# A nanobody against a Bacillus YopX domain protein

The target was a YopX protein domain-containing protein from Bacillus, and this sequence may represent just one domain of it: MRDKNGNTVELGNTIRFDEDHFGVGRERTVVTRFDGELGFEAYPNKSKEVIGLKHWQDEFEIVS

The site was mostly loops, with aromatic side chains lying among charged ones. The binder was a nanobody, which started as: QVKLQQSGGGLVQPGGSLRLSCAASESISGLYFRGWYRQAPGNQRELVATISNDGTAFYADSVKGRFTISRDNAKNTVYLQMNNLEPGDTAVYYCNLLLFDRDWKPSKYWGQGTQVTVSS

Predicted complex (target, then binder):
Amino acid sequence: MRDKNGNTVELGNTIRFDEDHFGVGRERTVVTRFDGELGFEAYPNKSKEVIGLKHWQDEFEIVS
Amino acid sequence: QVKLQQSGGGLVQPGGSLRLSCAASESISGLYFRGWYRQAPGNQRELVATISNDGTAFYADSVKGRFTISRDNAKNTVYLQMNNLEPGDTAVYYCNLLLFDRDWKPSKYWGQGTQVTVSS
Repeated sequence: MRDKNGNTVELGNTIRFDEDHFGVGRERTVVTRFDGELGFEAYPNKSKEVIGLKHWQDEFEIVS
Repeated sequence: QVKLQQSGGGLVQPGGSLRLSCAASESISGLYFRGWYRQAPGNQRELVATISNDGTAFYADSVKGRFTISRDNAKNTVYLQMNNLEPGDTAVYYCNLLLFDRDWKPSKYWGQGTQVTVSS
């Protein structure tokens, strides 16, 4: 898994999306989904839903 | 394509209540979020409330305790009950569907917008 700049995405990274797709900010912490894939919480601290990063790679960058 | 039809809106005095409705043209299954956003003149559109496919709701801090999102799956409709309305709630309200396929590819759908005006 790589970000839009080609950097390898790792568990615990902070990522920033190009757009605020969920209306609650552009930054997310990379977590593991139940199936072992890397993902992010749609609404951090508010929802248990973890969205996979598979089709978002061109839309975010690692910021820390 | 899913179409979202809004109804409800209007003019109300401060302290009043309104209920917004958003009917989807077909049943929605899988991972999705349905929600309400609002936009006042000169401002960016902001999230008001969402409800996920499992019924879990989220609210913006500015409306928490006053607004309630709910759904009727038999009618493919979500509702926003707005109580104790304030002039700062004046905006165009848009309902929204964010739908994910099995590969996490999102599709976004928007209603046509409904004006809510809170004024004495």

All structures and effects on binding here were computed, so take them as a model's presumably sensible guesses and not as measurements. Residues are numbered sequentially along each chain, without an antibody numbering scheme. Every swap was in the binder, and each mutant was compared with the working design, the best one up to that point.

## The CDR2 and CDR3 contacts

The first mutant combined F58N, R102P, K105P and K108F. In CDR2, F58 had rested against target V24, Y43 and K46. In CDR3, R102 had no lasting partner, K105 grazed target H55, and K108 leaned on target H21. In silico, these swaps lowered affinity for the target. The mutant could not be placed reliably, so I can only suggest that losing a ring or forcing prolines into CDR3 spoiled the fit.

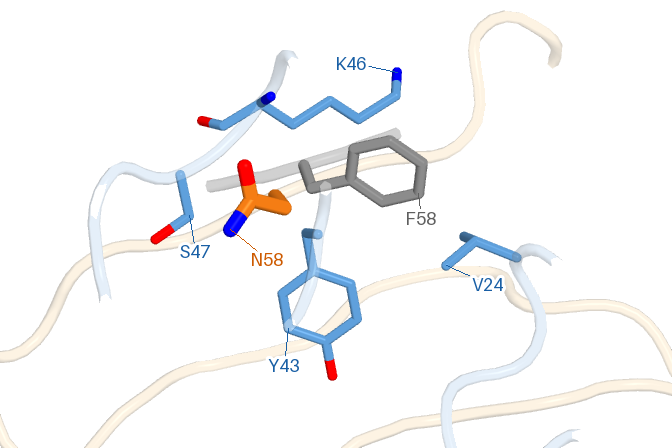
F58N near target V24, Y43 and K46, with the old side chain gray, the new one orange and target residues blue. Dashes in these pictures mark polar contacts in a single prediction; the text goes by what most predictions agree on, which may be fewer bonds.

Next came F100Y and W104Q, both in CDR3. F100 had contacted target I51 and W56, and W104 lay against target R33 and I51. In this variant, predicted recognition of the target was poorer. No dependable pose emerged, but both swaps added polarity beside target I51, which may have preferred greasy neighbors.

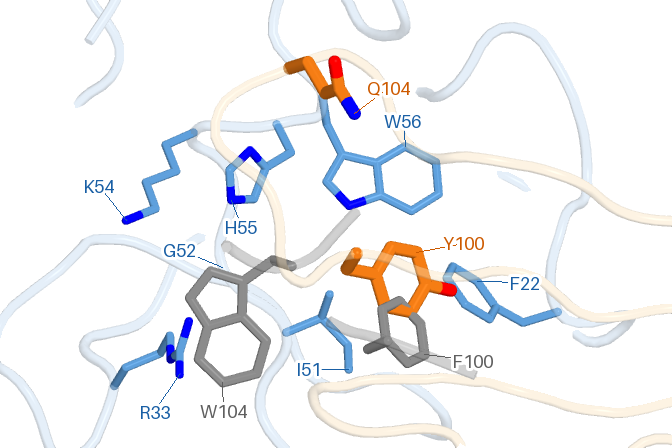
F100Y and W104Q beside target R33, I51 and W56.

## Around target Y43 and I51

L31F in CDR1 was paired with T56I in CDR2. L31 had only brushed target E49 and I51, and T56 had no regular contact. Under these swaps, the modelled interface became neither appreciably stronger nor weaker, and neither was kept. F31 settled on target I51 and I56 on target Y43, but this extra packing apparently added little.

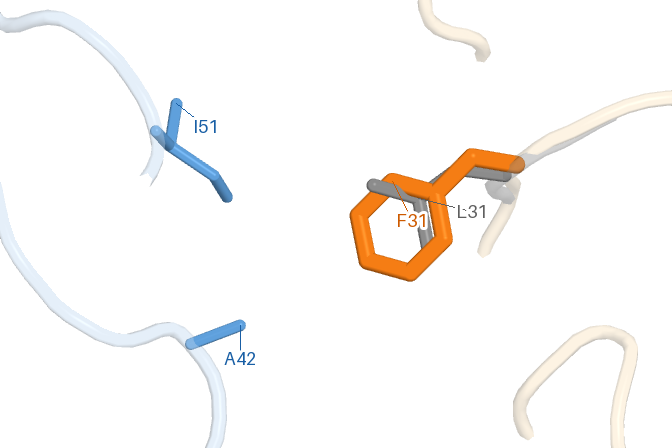
L31F near target A42 and I51, with the old binder laid onto the new pose.

Another mutant carried T50W, F100M, D103E and W104L. T50 in CDR2 had skimmed target Y43, while F100 and W104 shared target I51. D103 formed a salt bridge with target K54 and a backbone hydrogen bond to target H55. I'd call this set a predicted loser for binding. Its placement was uncertain; perhaps methionine and leucine could not replace two broad rings, or tryptophan crowded position 50.

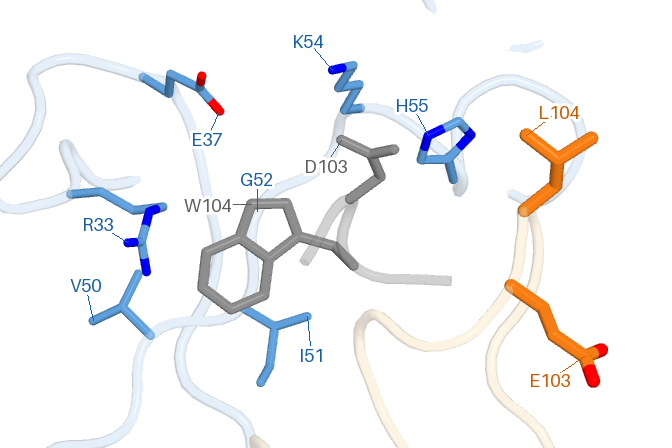
W104L and D103E near target R33, I51, K54 and H55, with the variant laid onto the earlier pose.

F33W, T50Y, D54L and P106V touched all three CDRs. F33 had sat against target A42 and Y43, with T50 just reaching the latter. D54 had no steady partner, and P106 met target W56. In silico, the combination reduced affinity. No trustworthy contacts could be read, though two enlarged side chains may have competed for room beside target Y43.

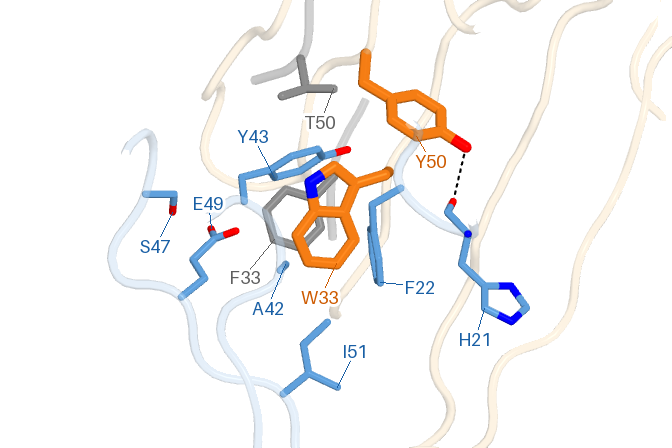
F33W and T50Y beside target A42, Y43 and E49.

Then came F33M and L98R, replacing the CDR1 ring on target A42 and Y43 and the CDR3 leucine on target F22. In this variant, computed recognition was poorer, and the pose was unresolved. Burying a charge against phenylalanine is usually costly, although the lost ring could also have been responsible.

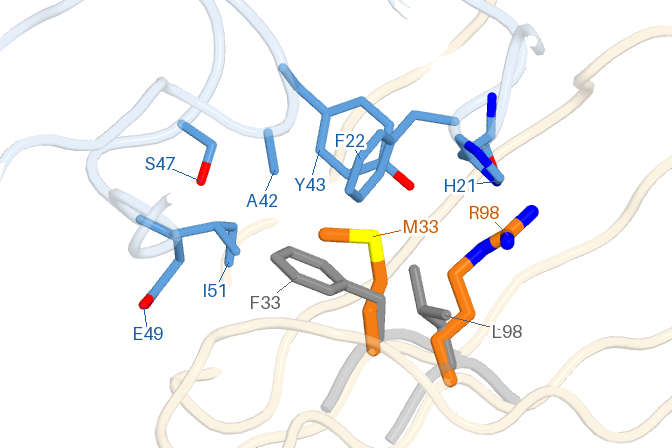
F33M and L98R near target F22, A42 and Y43, with the variant laid onto the earlier pose.

## CDR1, CDR2 and the loop carrying target E49

Still on the starting sequence, L31F was combined with F33Y. L31 had made glancing contact with target E49 and I51, and F33 covered target A42 and Y43. Under these swaps, the predicted interface became stronger, and this mutant became the working design.

Y33 kept the ring's packing and added a hydrogen bond to target E49, while F31 pressed against target E49 and I51. In CDR2, N53 gained hydrogen bonds to target E49, and D54 bonded to target S47. Since L31F had made little difference alongside T56I, I suspect the tyrosine hydroxyl, a good donor for a carboxylate. Neither swap was tested alone, however.

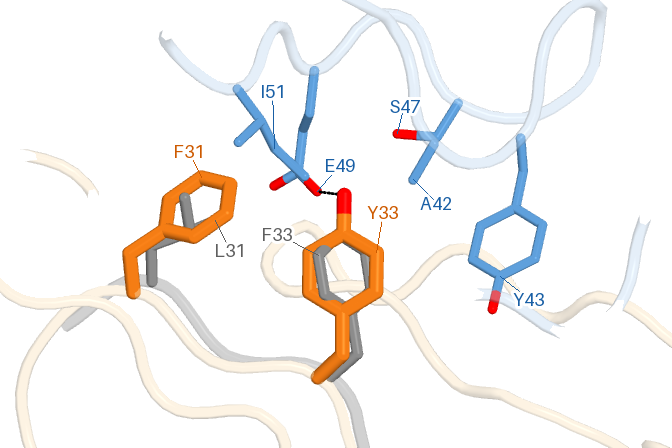
F33Y and L31F among target A42, Y43, E49 and I51.

The next mutant reversed both, with F31L and Y33F, and added T56I and F58Y. F31 and Y33 had both engaged target E49, T56 now lay on target K46 and S47, and F58 still met target V24, Y43 and K46. I'd call this one a loser for predicted binding.

Y58 kept the same partners, I56 moved to target Y43, and L31 made only faint contact. F33 packed broadly but could not hydrogen-bond to target E49, and the bonds from binder N53 to target E49 and binder D54 to target S47 disappeared too. Packing apparently did not compensate for that polar network.

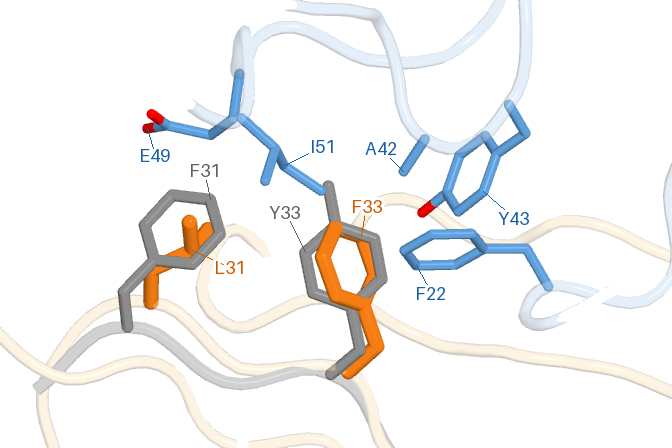
Y33F and F31L near target F22, Y43, E49 and I51.

Y33F then appeared with N53S, D54E and K108F. All four old residues had made hydrogen bonds: Y33 and N53 to target E49, D54 to target S47 and E49, and K108 to target H21. In silico, affinity fell sharply. There was no reliable pose to inspect, but disturbing several partners of target E49 at once was a plausible cause.

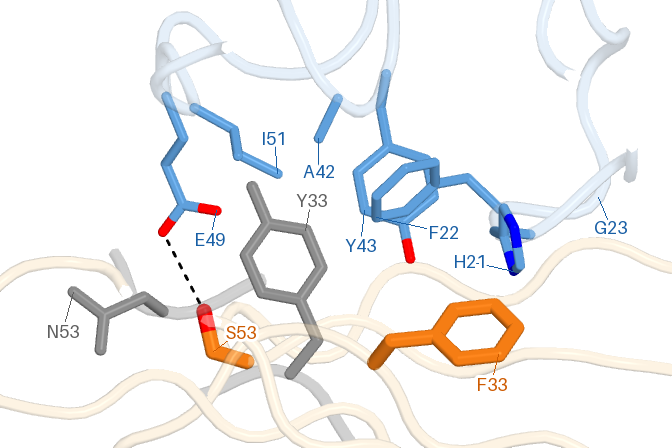
Y33F and N53S beside target A42, Y43 and E49.

Another combination was N53S, T56I, F58V and K108F. N53 had bonded to target E49 and K108 to target H21, while T56 touched target K46 and S47, and F58 spanned target V24, Y43 and K46. In this variant, predicted recognition was far better, and all four swaps entered the working design.

F108 lay against target H21 and W56, a reasonable home for an aromatic ring. I56 met target E49, and the smaller V58 retained target Y43 and K46. Binder Y33 added packing on target E49, and framework Y37 gained contact with target F22 and a hydrogen bond to target Y43. Meanwhile S53 had no steady partner, binder D54 lost its hydrogen bonds, and binder F31 left target I51.

Perhaps trimming position 58 let the framework sit closer, though no single swap could claim the gain. Notice that N53S and K108F were also in the preceding mutant, so the accompanying swaps mattered.

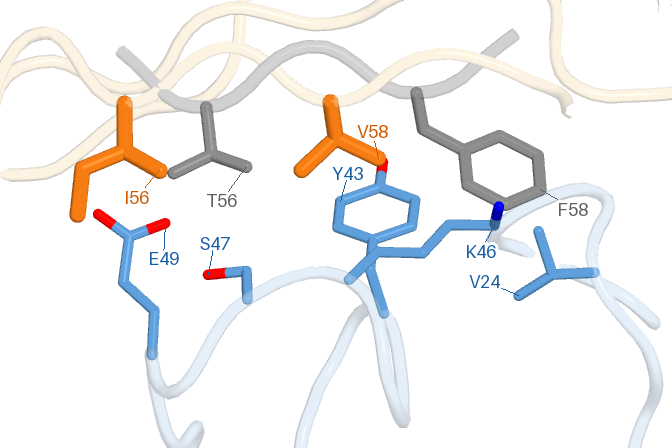
F58V and T56I near target V24, Y43, K46 and E49.

## Around target F22 and K46

V58E and F100L replaced the valine on target Y43 and K46 and the ring on target I51. Under this pair, the modelled interface became much weaker. E58 did form a salt bridge with target K46, and L100 reached target I51 and W56, but the pose shifted. Despite new contacts elsewhere, binder Y33 let go of target E49, and binder Y37 left target F22. The new charge pairing seemingly came at the expense of more valuable interactions.

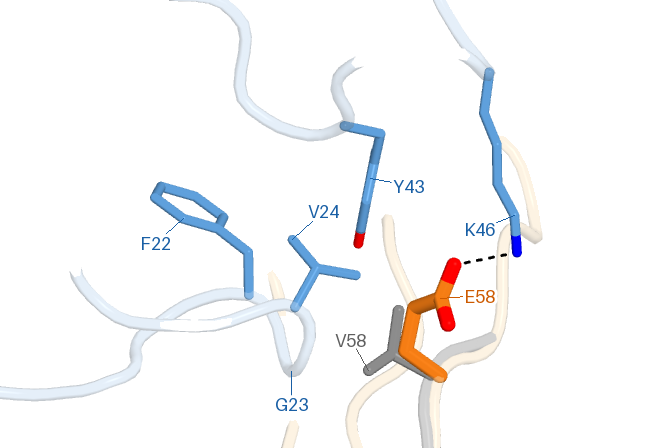
V58E near target V24, Y43 and K46, with the old binder laid onto the new pose.

D54E and L98Y followed. D54 had sat near the like charge of target E49, and L98 against target F22. I'd call the pair a heavy loser for predicted binding. Y98 touched target H21 and F22 and hydrogen-bonded to the former's backbone, while E54 left the repulsion in place. Binder L47 lost its backbone bond with target G23 and its packing on target V24, and binder Y59 lost its backbone bond to target K46. The bulkier tyrosine may have pried that face away.

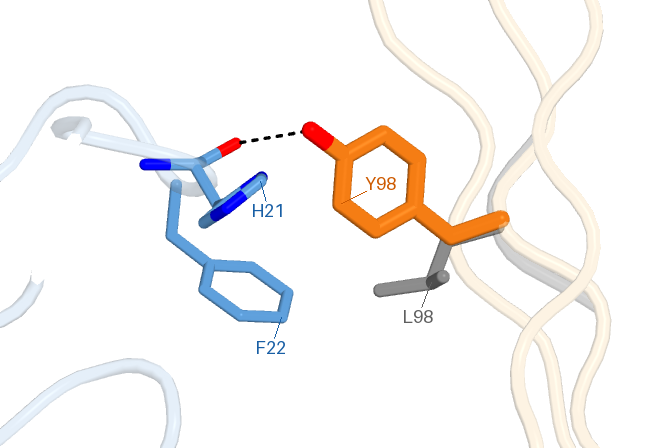
L98Y beside target H21 and F22.

## Target E49 and the patch around target H55

The next mutant carried F31L, Y33V, D103Q and F108S. F31 and Y33 had engaged target E49, D103 held target K54 and H55, and F108 covered target H21 and W56. In silico, these swaps greatly lowered affinity. In a shifted pose, L31 touched target E49 and I51, but V33 reached only target F22. Q103 kept the backbone bond without the salt bridge, S108 found no stable partner, and framework Y37 and L47 lost contacts. Probably too many supports went together.

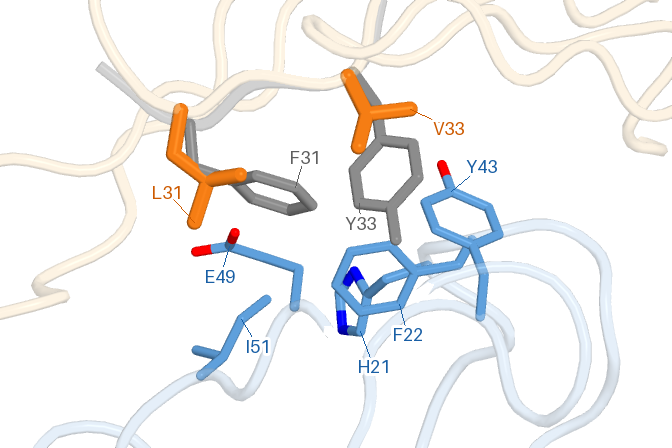
Y33V and F31L near target F22, Y43 and E49, with the old binder laid onto the new pose.

Then came Y33F, S52A, D103E and F108W. Y33 and S52 had both hydrogen-bonded to target E49, D103 paired with target K54, and F108 rested on target H21 and W56. In this variant, computed recognition was far poorer, with no convincing pose. Removing both hydroxyls may have left target E49 short of partners, though the larger CDR3 residues could also have fitted badly.

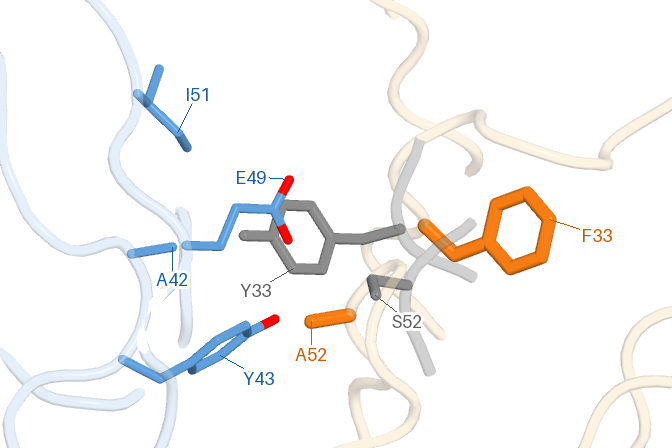
Y33F and S52A beside target Y43 and E49.

F31R, Y33E, P106F and F108R came together. F31 and Y33 had lain against target E49, P106 against target H55 and W56, and F108 against target H21 and W56. Under these swaps, the predicted interface became far weaker. The new contacts could not be established, but three rings had given way to charges, and E33 might have repelled target E49.

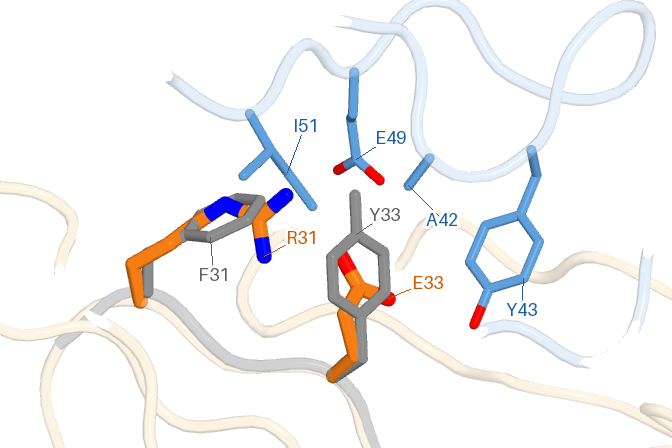
Y33E and F31R near target Y43, E49 and I51, with the variant laid onto the earlier pose.

I56H and K105S replaced side chains resting on target E49 and H55, respectively. I'd call this pair a predicted loser for binding, by a wide margin. Lost packing was a possible cause, but without a credible pose, the contacts could not explain the size of the drop.

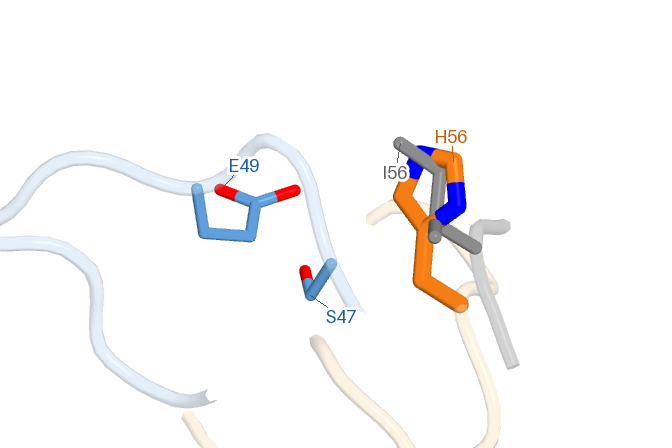
I56H beside target S47 and E49.

## The whole interface

The best design overall carried L31F, F33Y, N53S, T56I, F58V and K108F. It was predicted to bind far better than the start, with a confidently modelled interface. Its sequence was: QVKLQQSGGGLVQPGGSLRLSCAASESISGFYYRGWYRQAPGNQRELVATISSDGIAVYADSVKGRFTISRDNAKNTVYLQMNNLEPGDTAVYYCNLLLFDRDWKPSFYWGQGTQVTVSS

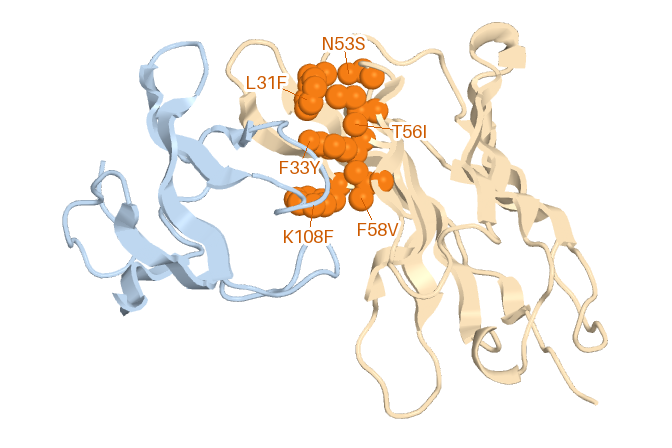
The final complex, with the target pale blue, the binder pale orange and side chains changed from the start as orange spheres.

So what did this target want? The predictions favored tyrosine at binder position 33, its ring on target A42 and Y43 and its hydroxyl joining binder S52 in bonding to target E49. Every mutant that removed this tyrosine fared worse, though always alongside other swaps.

They also favored a design with compact hydrophobic residues at binder positions 56, 58 and 98, and with framework Y37 and L47 seated against the target's F22 to V24 loop. In CDR3, the preferred set was F100 on target I51, W104 on target R33, acidic D103 at target K54, and P106 and F108 against target W56.

The predictions disfavored combinations that put charges into these packing positions, removed the hydroxyls around target E49, or added bulky rings at binder positions 50 or 98. A new salt bridge or hydrogen bond was no guarantee of better predicted binding when established contacts were lost along with it.